# Shaping an antibody to a helical site on a putative metal-binding protein

A surface that mixes aliphatic side chains with histidines, cysteines and glutamines poses a chemical problem: a binder must cover the nonpolar parts without burying polar groups that have no partner. The target here, a putative metal-binding domain-containing protein from Oxalobacteraceae, offered such a surface, mostly helical with a few loop residues.

Target sequence: MMLRKLSSALAAIFARSAAANPKIACFHCGERVRQKRVVQVVFDGVCRDVCCHGCAAILSTVEQLGQSKQYLAQKQQLD

Starting antibody Fv: VH: QVQLVQSGAEVKKPGASVKVSCKASGYNFRNYSIGWFRQAPGQGLEWIGDIIIVVGNTNYNEIFKGKATMTADTSTNTAYMELSSLRSEDTAVYYCSRSLYGDPLAYWGQGTLVTVSS VL: DIQMTQRPDSLSASVGDRVTMSCKSSQSLYDSTYGINYLTWYQQKPGQPPKLLIYWASTRASGVPDRFSGSGSGTDFTFTISSLQPEDIATYYCQNYRPGSYTFGQGTKVEIK

Predicted starting complex, target first:
């Protein structure tokens, strides 16, 4: 396997790996993290992707306080 | 560039109240909590409580319930901690820190010395 | 609540020495779901807020020199300065940050001989 041919094959493998692990935005704070590193939490009946356990804990607290609809309304206003 | 800037030193008499401010910049204030801590002269650190900014929910160390009141103003990116019925043993440096559940405390205010003397 | 006990209360060492101190918690700080320990080490100099050095018991914070390290799991933790420098004169605190509370050790004061 020649270096030039290996470089092309490695480029294809790396492109496929990047597509398999894209960056996504944290539902709570907007920080972009690789998909395999996200933390998942159910919030307002939907599985949400967040960047860390701290963001998941905030969403869980909002839901425990019965404020999930208010949170979503405020979030939409800021967008 | 996360920055927490606290209000200046206070001198109070026993029985008075004090309100310490913590102005945040360099991050989205609503997305985090603010934790409050104190350190008496020559002593270690003591957790007072924290406030989840987005909903205003507070958690207090049991020994500070009824003593400390934490609030926040998202329009000015400022958190507040008020201590009531001050005693000499409340003399300490008071710190705010940006916190997030289960995360370490990387960002701290510069501290506010509150001195309670008769 | 989780109590944190540090040893020793103070120590003196020469520049270049290896310095170690311990931290014990009254309950396990290990979270088996995520494979982490909720244990942090801070450095504090007089008139300054604490500076985060180590989190998750062994992970150095960004910009922290590699002479600072942490180890341990569960209830027993160790902090090490591999080659003490003059600027390392400070008090070092361990902290439990399991969700729901923050508790600190009483500190270990490090001085230069």
């Amino acid at each position: 396997m020649m270096l030039r041919k290996l470089s092309s094959a490695l480029a294809a493998i790396f492109a496929r790996s990047a597509a398999a692990n894209p960056k996504i935005a944290c539902f709570h704070c907007g920080e972009r993290v690789r998909q395999k590193r996200v933390v998942q939490v159910v919030f307002d009946g939907v599985c949400r992707d967040v960047c860390c356990h701290g963001c998941a804990a905030i969403l869980s607290t909002v839901e425990q306080l019965g404020q999930s609809k208010q949170y979503l309304a405020q979030k939409q206003q800021l967008d | 560039q996360v920055q927490l800037v606290q209000s200046g030193a206070e001198v109070k008499k026993p029985g008075a109240s004090v309100k310490v401010s913590c102005k945040a910049s360099g991050y989205n204030f609503r997305n985090y909590s603010i934790g409050w801590f104190r350190q008496a002269p020559g002593q270690g650190l003591e957790w007072i409580g924290d406030i989840i900014i987005v909903v205003g929910n507070t958690n207090y160390n049991e020994i500070f319930k009824g003593k400390a009141t934490m609030t926040a103003d998202t329009s000015t990116n400022t958190a507040y901690m008020e201590l009531s019925s001050l005693r000499s043993e409340d003399t300490a440096v008071y710190y705010c820190s940006r916190s997030l559940y289960g995360d370490p405390l990387a960002y701290w205010g510069q501290g506010t010395l509150v001195t309670v003397s008769s | 609540d989780i109590q944190m006990t540090q040893r020793p209360d103070s120590l003196s060492a020469s520049v270049g020495d290896r310095v170690t101190m311990s931290c014990k918690s009254s309950q396990s700080l290990y979270d088996s779901t995520y494979g982490i320990n909720y244990l942090t080490w801070y450095q504090q100099k007089p008139g300054q807020p604490p500076k985060l050095l180590i989190y998750w018991a062994s992970t150095r914070a960004s910009g922290v020199p590699d002479r600072f390290s942490g180890s341990g799991s569960g209830t027993d933790f160790t902090f090490t300065i591999s080659s003490l420098q003059p600027e390392d004169i400070a008090t070092y605190y361990c902290q439990n940050y399991r969700p729901g509370s923050y508790t600190f050790g009483q500190g270990t004061k490090v001085e230069i001989k």

All structures and effects described here came from computation, and none was measured in an experiment. Antibody residues carry H: or L: for the heavy or light chain and are numbered sequentially along each; target residues have no prefix. Each step made several swaps in the running best and was compared with it.

In the starting model, CDR-H1 met the target loop at His28 and Cys29, and H:Arg30 hydrogen-bonded to Gln74. CDR-H2 covered helical residues from Ile58 to Tyr71. CDR-H3 lay against Gly54, Ala57 and Ile58, while L:Tyr34 of CDR-L1 rested on His53.

## Around His28 and His53

Step 1 combined H:N31V with L:Y34I, and predicted affinity decreased sharply. H:Asn31 had made a backbone hydrogen bond to His28 and touched Cys29, while L:Tyr34 had covered His53. With branched aliphatic residues at both positions, the antibody could not be placed reliably, so no new contacts were available to explain the loss.

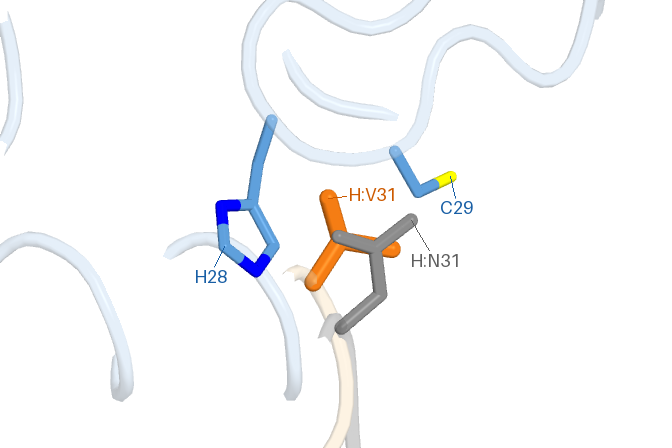
H:N31V beside His28 and Cys29, with the old side chain in gray, the new one in orange and target residues in blue. These views use one predicted model apiece and draw its polar contacts as dashes; the text follows the consensus of the predictions, so the two can differ.

Step 2 introduced H:Y32L, H:I52T, H:L100V and H:D103F, a set computed to be strongly unfavorable. H:Ile52 and H:Leu100 had both pressed on Ile58, whereas H:Asp103 had only grazed Cys52 and H:Tyr32 had no lasting contact. Smaller side chains around Ile58 may have weakened nonpolar packing, but the variant's position on the target was too uncertain to tell.

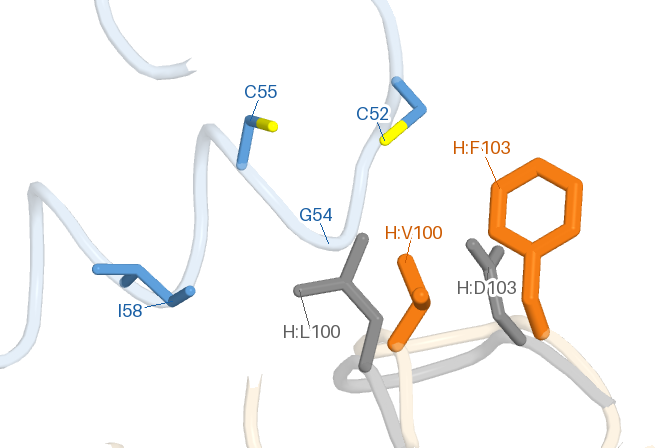
H:L100V and H:D103F laid onto the earlier pose, near Cys52, Gly54, Cys55 and Ile58.

With H:N57H and H:G102I in step 3, the modelled interface improved. In CDR-H2, H:His57 kept the asparagine's contact with Leu65 but gave up Thr61. In CDR-H3, H:Ile102 reached His53, where glycine had made no stable contact. An aliphatic side chain against the imidazole ring plausibly added buried surface, although the swaps were not tested separately. Both entered the running best.

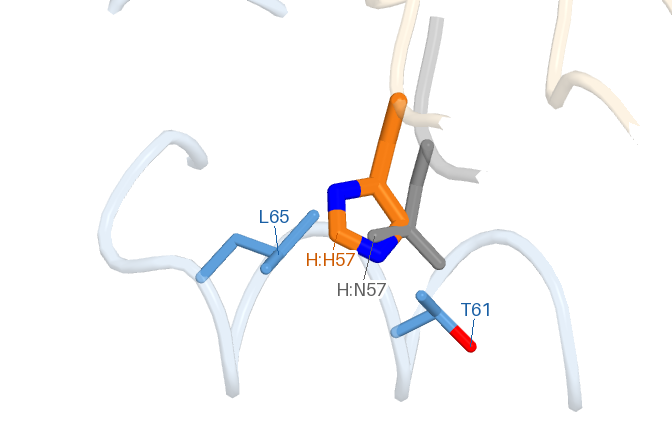
H:N57H beside Thr61 and Leu65.

## The His28 loop and the helical face around Tyr71

Step 4 paired H:N31V with H:S33T, and the predicted effect was positive. H:Val31 retained the Cys29 contact and the backbone hydrogen bond to His28, which needed no asparagine amide. H:Thr33, like serine, only brushed Ile58. Farther away, H:Val55 gained packing against Gln70 and Tyr71 and a backbone hydrogen bond to Gln70, suggesting that the CDR-H1 swaps helped CDR-H2 settle. Both were carried forward, although H:N31V had belonged to the unfavorable pair in step 1.

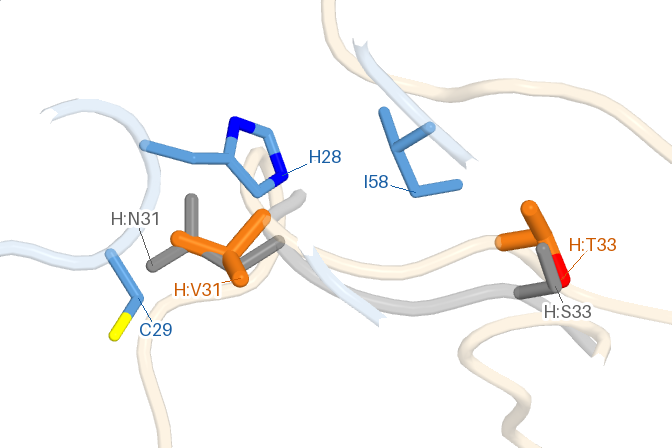
H:N31V and H:S33T with His28, Cys29 and Ile58.

In step 5, H:V54P and L:Y34I left predicted affinity essentially unchanged. Proline took over valine's contact with Tyr71, and isoleucine took over tyrosine's with His53. Each apparently supplied comparable nonpolar surface to the same partner. The running best stayed as it was.

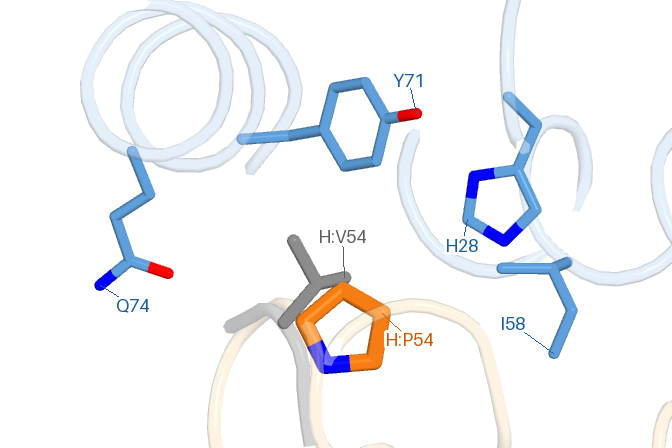
H:V54P among His28, Ile58, Tyr71 and Gln74.

Step 6 tried H:V31S with H:H57M, and the modelled interface deteriorated. H:Ser31 lost the hydrogen bond to His28 and only skimmed the loop, while H:Met57 left Leu65 for Val62, Gln67, Gln70 and Tyr71. The antibody shifted, gaining CDR-H1 hydrogen bonds to Glu31 and the Cys29 backbone but separating H:Arg30 from Leu78, H:Val54 from Tyr71 and H:Val55 from Val62. The new contacts seemingly did not repay the lost packing.

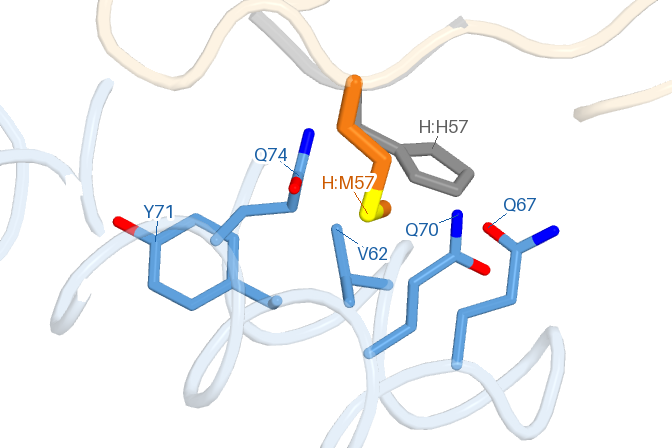
H:H57M near Val62, Gln67, Gln70 and Tyr71, with the old binder laid onto the new pose.

H:V31S and H:I102G, the swaps of step 7, were computed to be unfavorable. This time serine kept the backbone bond to His28 and lay against both His28 and Cys29. Glycine, however, lost hold of His53, as did L:Tyr34. Uncovering that histidine seemed the likelier cost, though serine may have contributed.

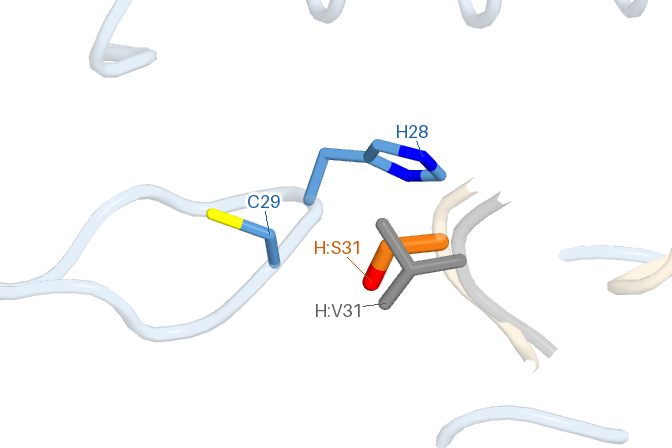
H:V31S next to His28 and Cys29.

Step 8 brought together H:I52L, H:V54P, H:T58P and L:Y34I, and predicted affinity increased. H:Leu52 lay against Ile58, whereas isoleucine had by then been resting on Thr61. H:Pro54 touched His28 as well as Tyr71, L:Ile34 stayed on His53, and H:Tyr101 gained contact with Ala57. H:Pro58, like threonine, made no persistent contact.

Because H:V54P and L:Y34I had been neutral on the same background, the gain appeared to require H:I52L, H:T58P or both. Leucine may have found a better hydrophobic partner in Ile58, or proline may have stiffened CDR-H2. All four swaps joined the running best.

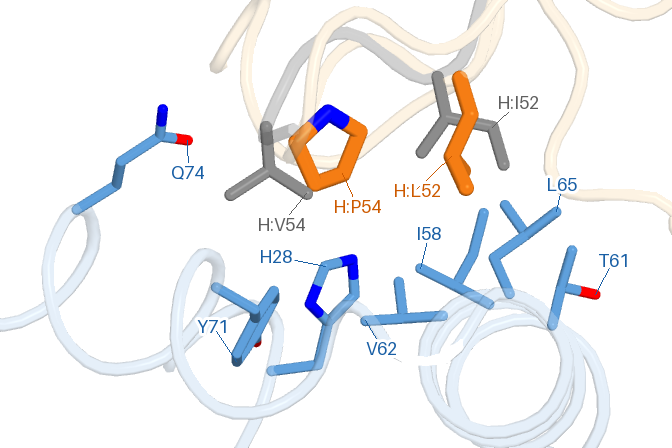
H:V54P and H:I52L with His28, Ile58, Thr61, Tyr71 and neighboring target residues.

## The CDR-L1 rim and the tip of CDR-H2

For L:I36K and L:Y38R in step 9, the predicted effect was about neutral. Neither CDR-L1 position engaged the target consistently before or after, which probably explained why the added positive charges mattered little. They were not kept.

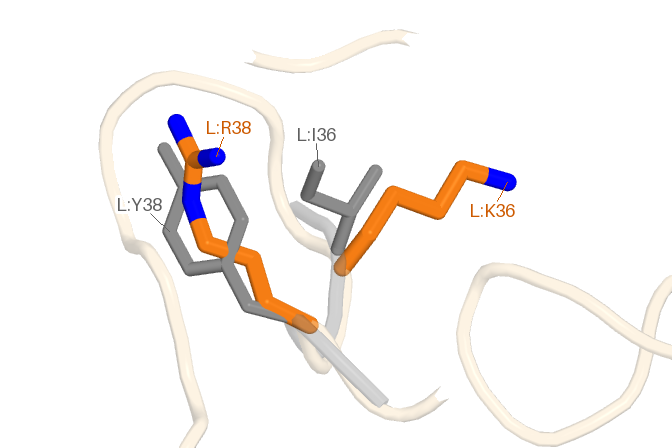
L:I36K and L:Y38R, with no target residue close enough to be drawn.

Step 10 made the swaps H:P54F and H:V55A, and predicted affinity decreased. Phenylalanine spread across Val62, Gln70, Tyr71 and Gln74 but left His28. Alanine merely grazed Leu65 and Gln67, where valine had nestled among Val62, Gln67, Gln70 and Tyr71 with a backbone bond to Gln70. H:Arg30 also lost Leu78. The larger ring apparently could not replace the fit of two compact neighbors, and the pair was dropped.

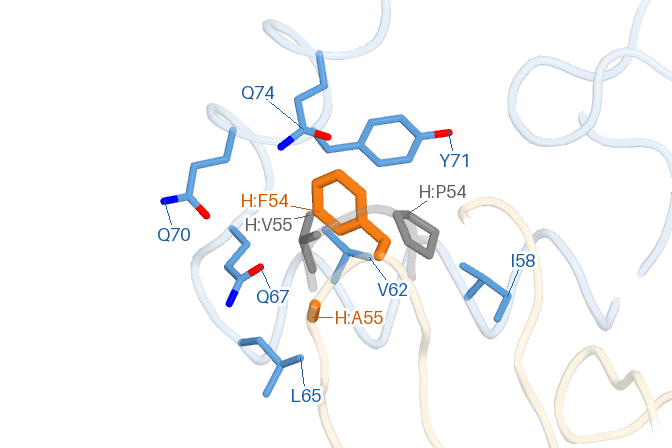
H:P54F and H:V55A facing Val62, Leu65, Gln67, Gln70, Tyr71 and Gln74.

## CDR-H3 and its neighbors along the His53 helix

Step 11 combined H:R30H, H:L100V, H:I102S and L:I34T, and the modelled interface deteriorated markedly. H:His30 still met Leu78, H:Val100 still met Gly54 and Ile58, and L:Thr34 remained on His53. H:Ser102, however, lost isoleucine's contacts with His53 and Gly54. Small polar residues probably covered the His53 region poorly, though any of the four swaps could have contributed.

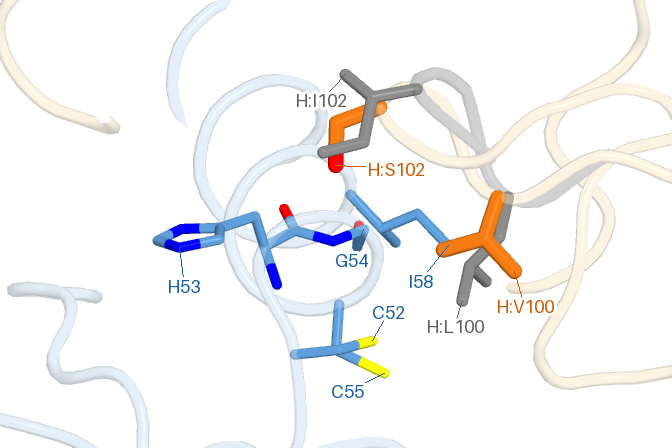
H:L100V and H:I102S beside Cys52, His53, Gly54, Cys55 and Ile58.

In step 12, the predicted effect of H:L52V with H:Y101H was strongly negative. The shorter H:Val52 lost Ile58 and made only glancing contact with Thr61 and Val62. H:His101 kept tyrosine's partners, Ala57, Ile58 and Thr61, but offered them a smaller, more polar ring. Either swap could have thinned the hydrophobic cover over Ile58.

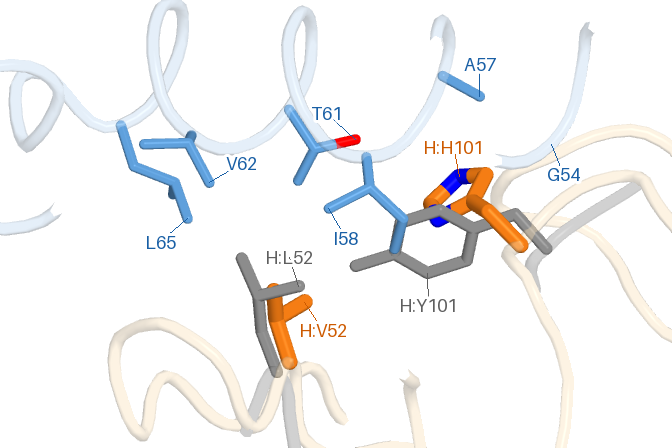
H:Y101H and H:L52V around Ala57, Ile58, Thr61 and Val62.

Step 13 applied H:T33I, H:L52I, H:H57K and H:L100V, which together were computed to be highly unfavorable. Beforehand, both leucines had leaned on Ile58, H:Thr33 had just reached it, and H:His57 had lain against Leu65. No dependable bound arrangement emerged for the variant, so a poor fit of the new beta-branched side chains around Ile58 remained a conjecture.

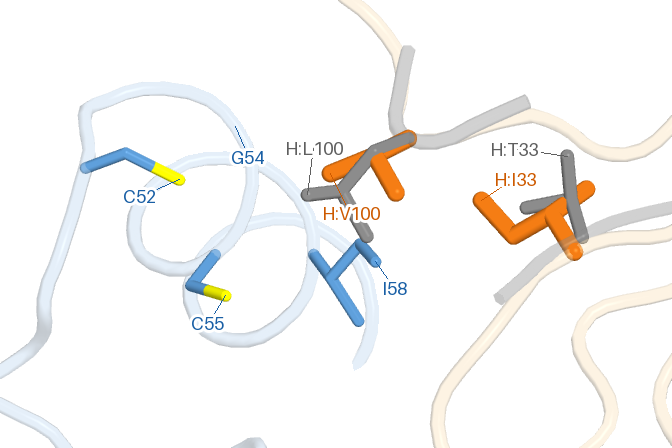
H:L100V and H:T33I with Cys52, Gly54, Cys55 and Ile58.

After H:V31M and H:Y101P in step 14, predicted affinity decreased steeply. Methionine preserved the backbone bond to His28 and lay against His28 and Cys29. Proline kept Ala57 and Ile58 but lost Thr61, which H:Leu52 now touched. These modest changes hardly explained so large a decline, although proline removed an aromatic ring and may have strained the CDR-H3 backbone.

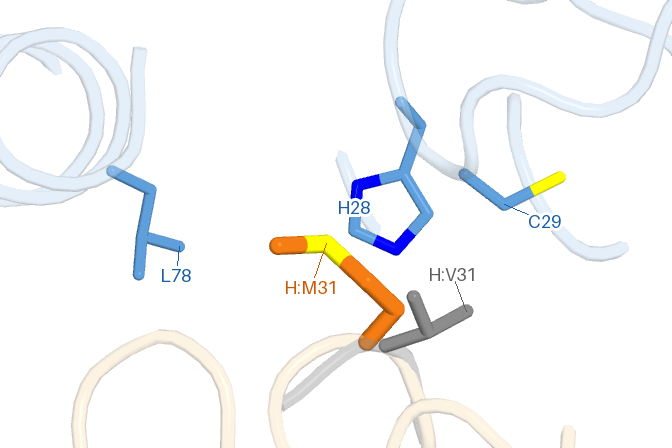
H:V31M near His28, Cys29 and Leu78.

Step 15 tested H:L52I, H:P54I, H:L100A and H:Y101F, with a large negative predicted effect. H:Ile52 met Val62 instead of Ile58, and H:Ile54 held Tyr71 but not His28. H:Ala100 and H:Phe101 kept their predecessors' partners, though alanine had much less surface to offer. Elsewhere, H:Ile102 lost Gly54, and Gln67 passed from H:Val55 to H:His57. The pattern suggested looser packing in several places at once.

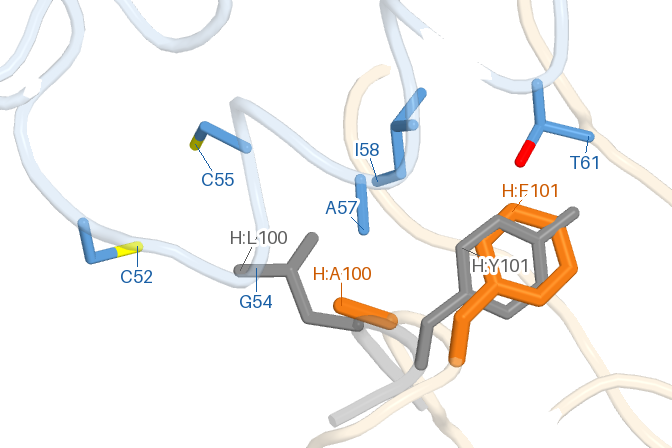
H:Y101F and H:L100A against Gly54, Ala57, Ile58 and Thr61.

With H:V31I, H:P54V, H:I102G and L:I34Y in step 16, the modelled interface deteriorated greatly. H:Ile31 maintained the loop contacts, and L:Tyr34 still lay on His53. H:Val54 lost His28, H:Gly102 lost His53 and Gly54, and H:Val55 lost its backbone bond to Gln70. Three of the swaps restored starting residues, probably undoing packing gained along the way.

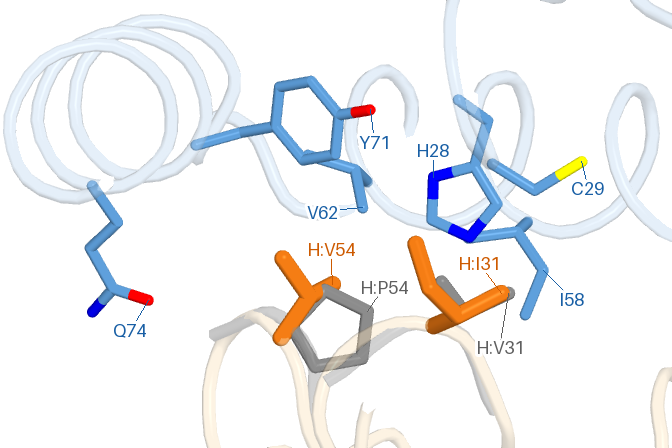
H:V31I and H:P54V with His28, Cys29, Tyr71 and nearby target residues.

Step 17 paired H:Y101W with H:I102K and was computed to be very unfavorable. Despite its size, tryptophan covered Ala57 and Ile58 without holding Thr61. Lysine made no stable contact where isoleucine had met His53 and Gly54, perhaps because its flexible, charged chain preferred solvent. The running best was unchanged.

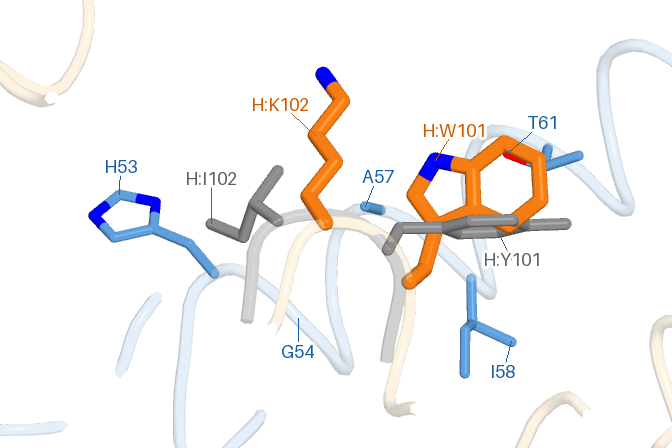
H:Y101W and H:I102K beside His53, Gly54, Ala57, Ile58 and Thr61.

## The whole interface

The best design overall came from step 8 and carried H:N31V, H:S33T, H:I52L, H:V54P, H:N57H, H:T58P, H:G102I and L:Y34I. Its modelled interface was far better than the starting one and was predicted with moderate confidence. It included both swaps from step 1, which showed how much an outcome could depend on the surrounding sequence.

Final design: VH: QVQLVQSGAEVKKPGASVKVSCKASGYNFRVYTIGWFRQAPGQGLEWIGDILIPVGHPNYNEIFKGKATMTADTSTNTAYMELSSLRSEDTAVYYCSRSLYIDPLAYWGQGTLVTVSS VL: DIQMTQRPDSLSASVGDRVTMSCKSSQSLYDSTIGINYLTWYQQKPGQPPKLLIYWASTRASGVPDRFSGSGSGTDFTFTISSLQPEDIATYYCQNYRPGSYTFGQGTKVEIK

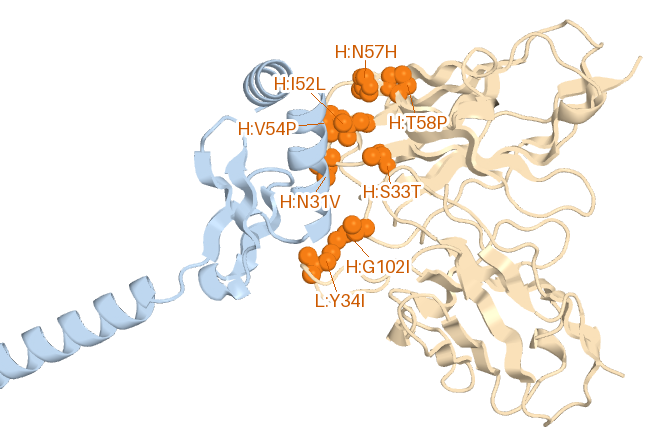
The final complex, with the target in pale blue, the binder in pale orange and side chains that differ from the start as orange spheres.

The predictions favored well-fitted nonpolar cover along the His53 helix: H:Ile102 over His53 and Gly54, H:Leu100 and H:Leu52 against Ile58, and the ring of H:Tyr101 across Ala57, Ile58 and Thr61. Around Tyr71 they favored compact H:Pro54 and H:Val55, flanked by H:His57 on Leu65 and H:Arg30 on Leu78. The hydrogen bonds that remained were backbone bonds, linking H:Val31 to His28 and H:Val55 to Gln70, so neither position called for a polar side chain. The light chain appeared more tolerant, accepting tyrosine or isoleucine at L:34 and positive charges at L:36 and L:38.

The predictions disfavored designs that shortened H:Leu100, H:Leu52 or H:Val55, replaced H:Tyr101 even with another aromatic residue, put serine at H:31, or placed glycine, serine or lysine at H:102. Since every swap came with others, these preferences remained inferences, best supported where the pattern recurred, at H:100, H:101 and H:102.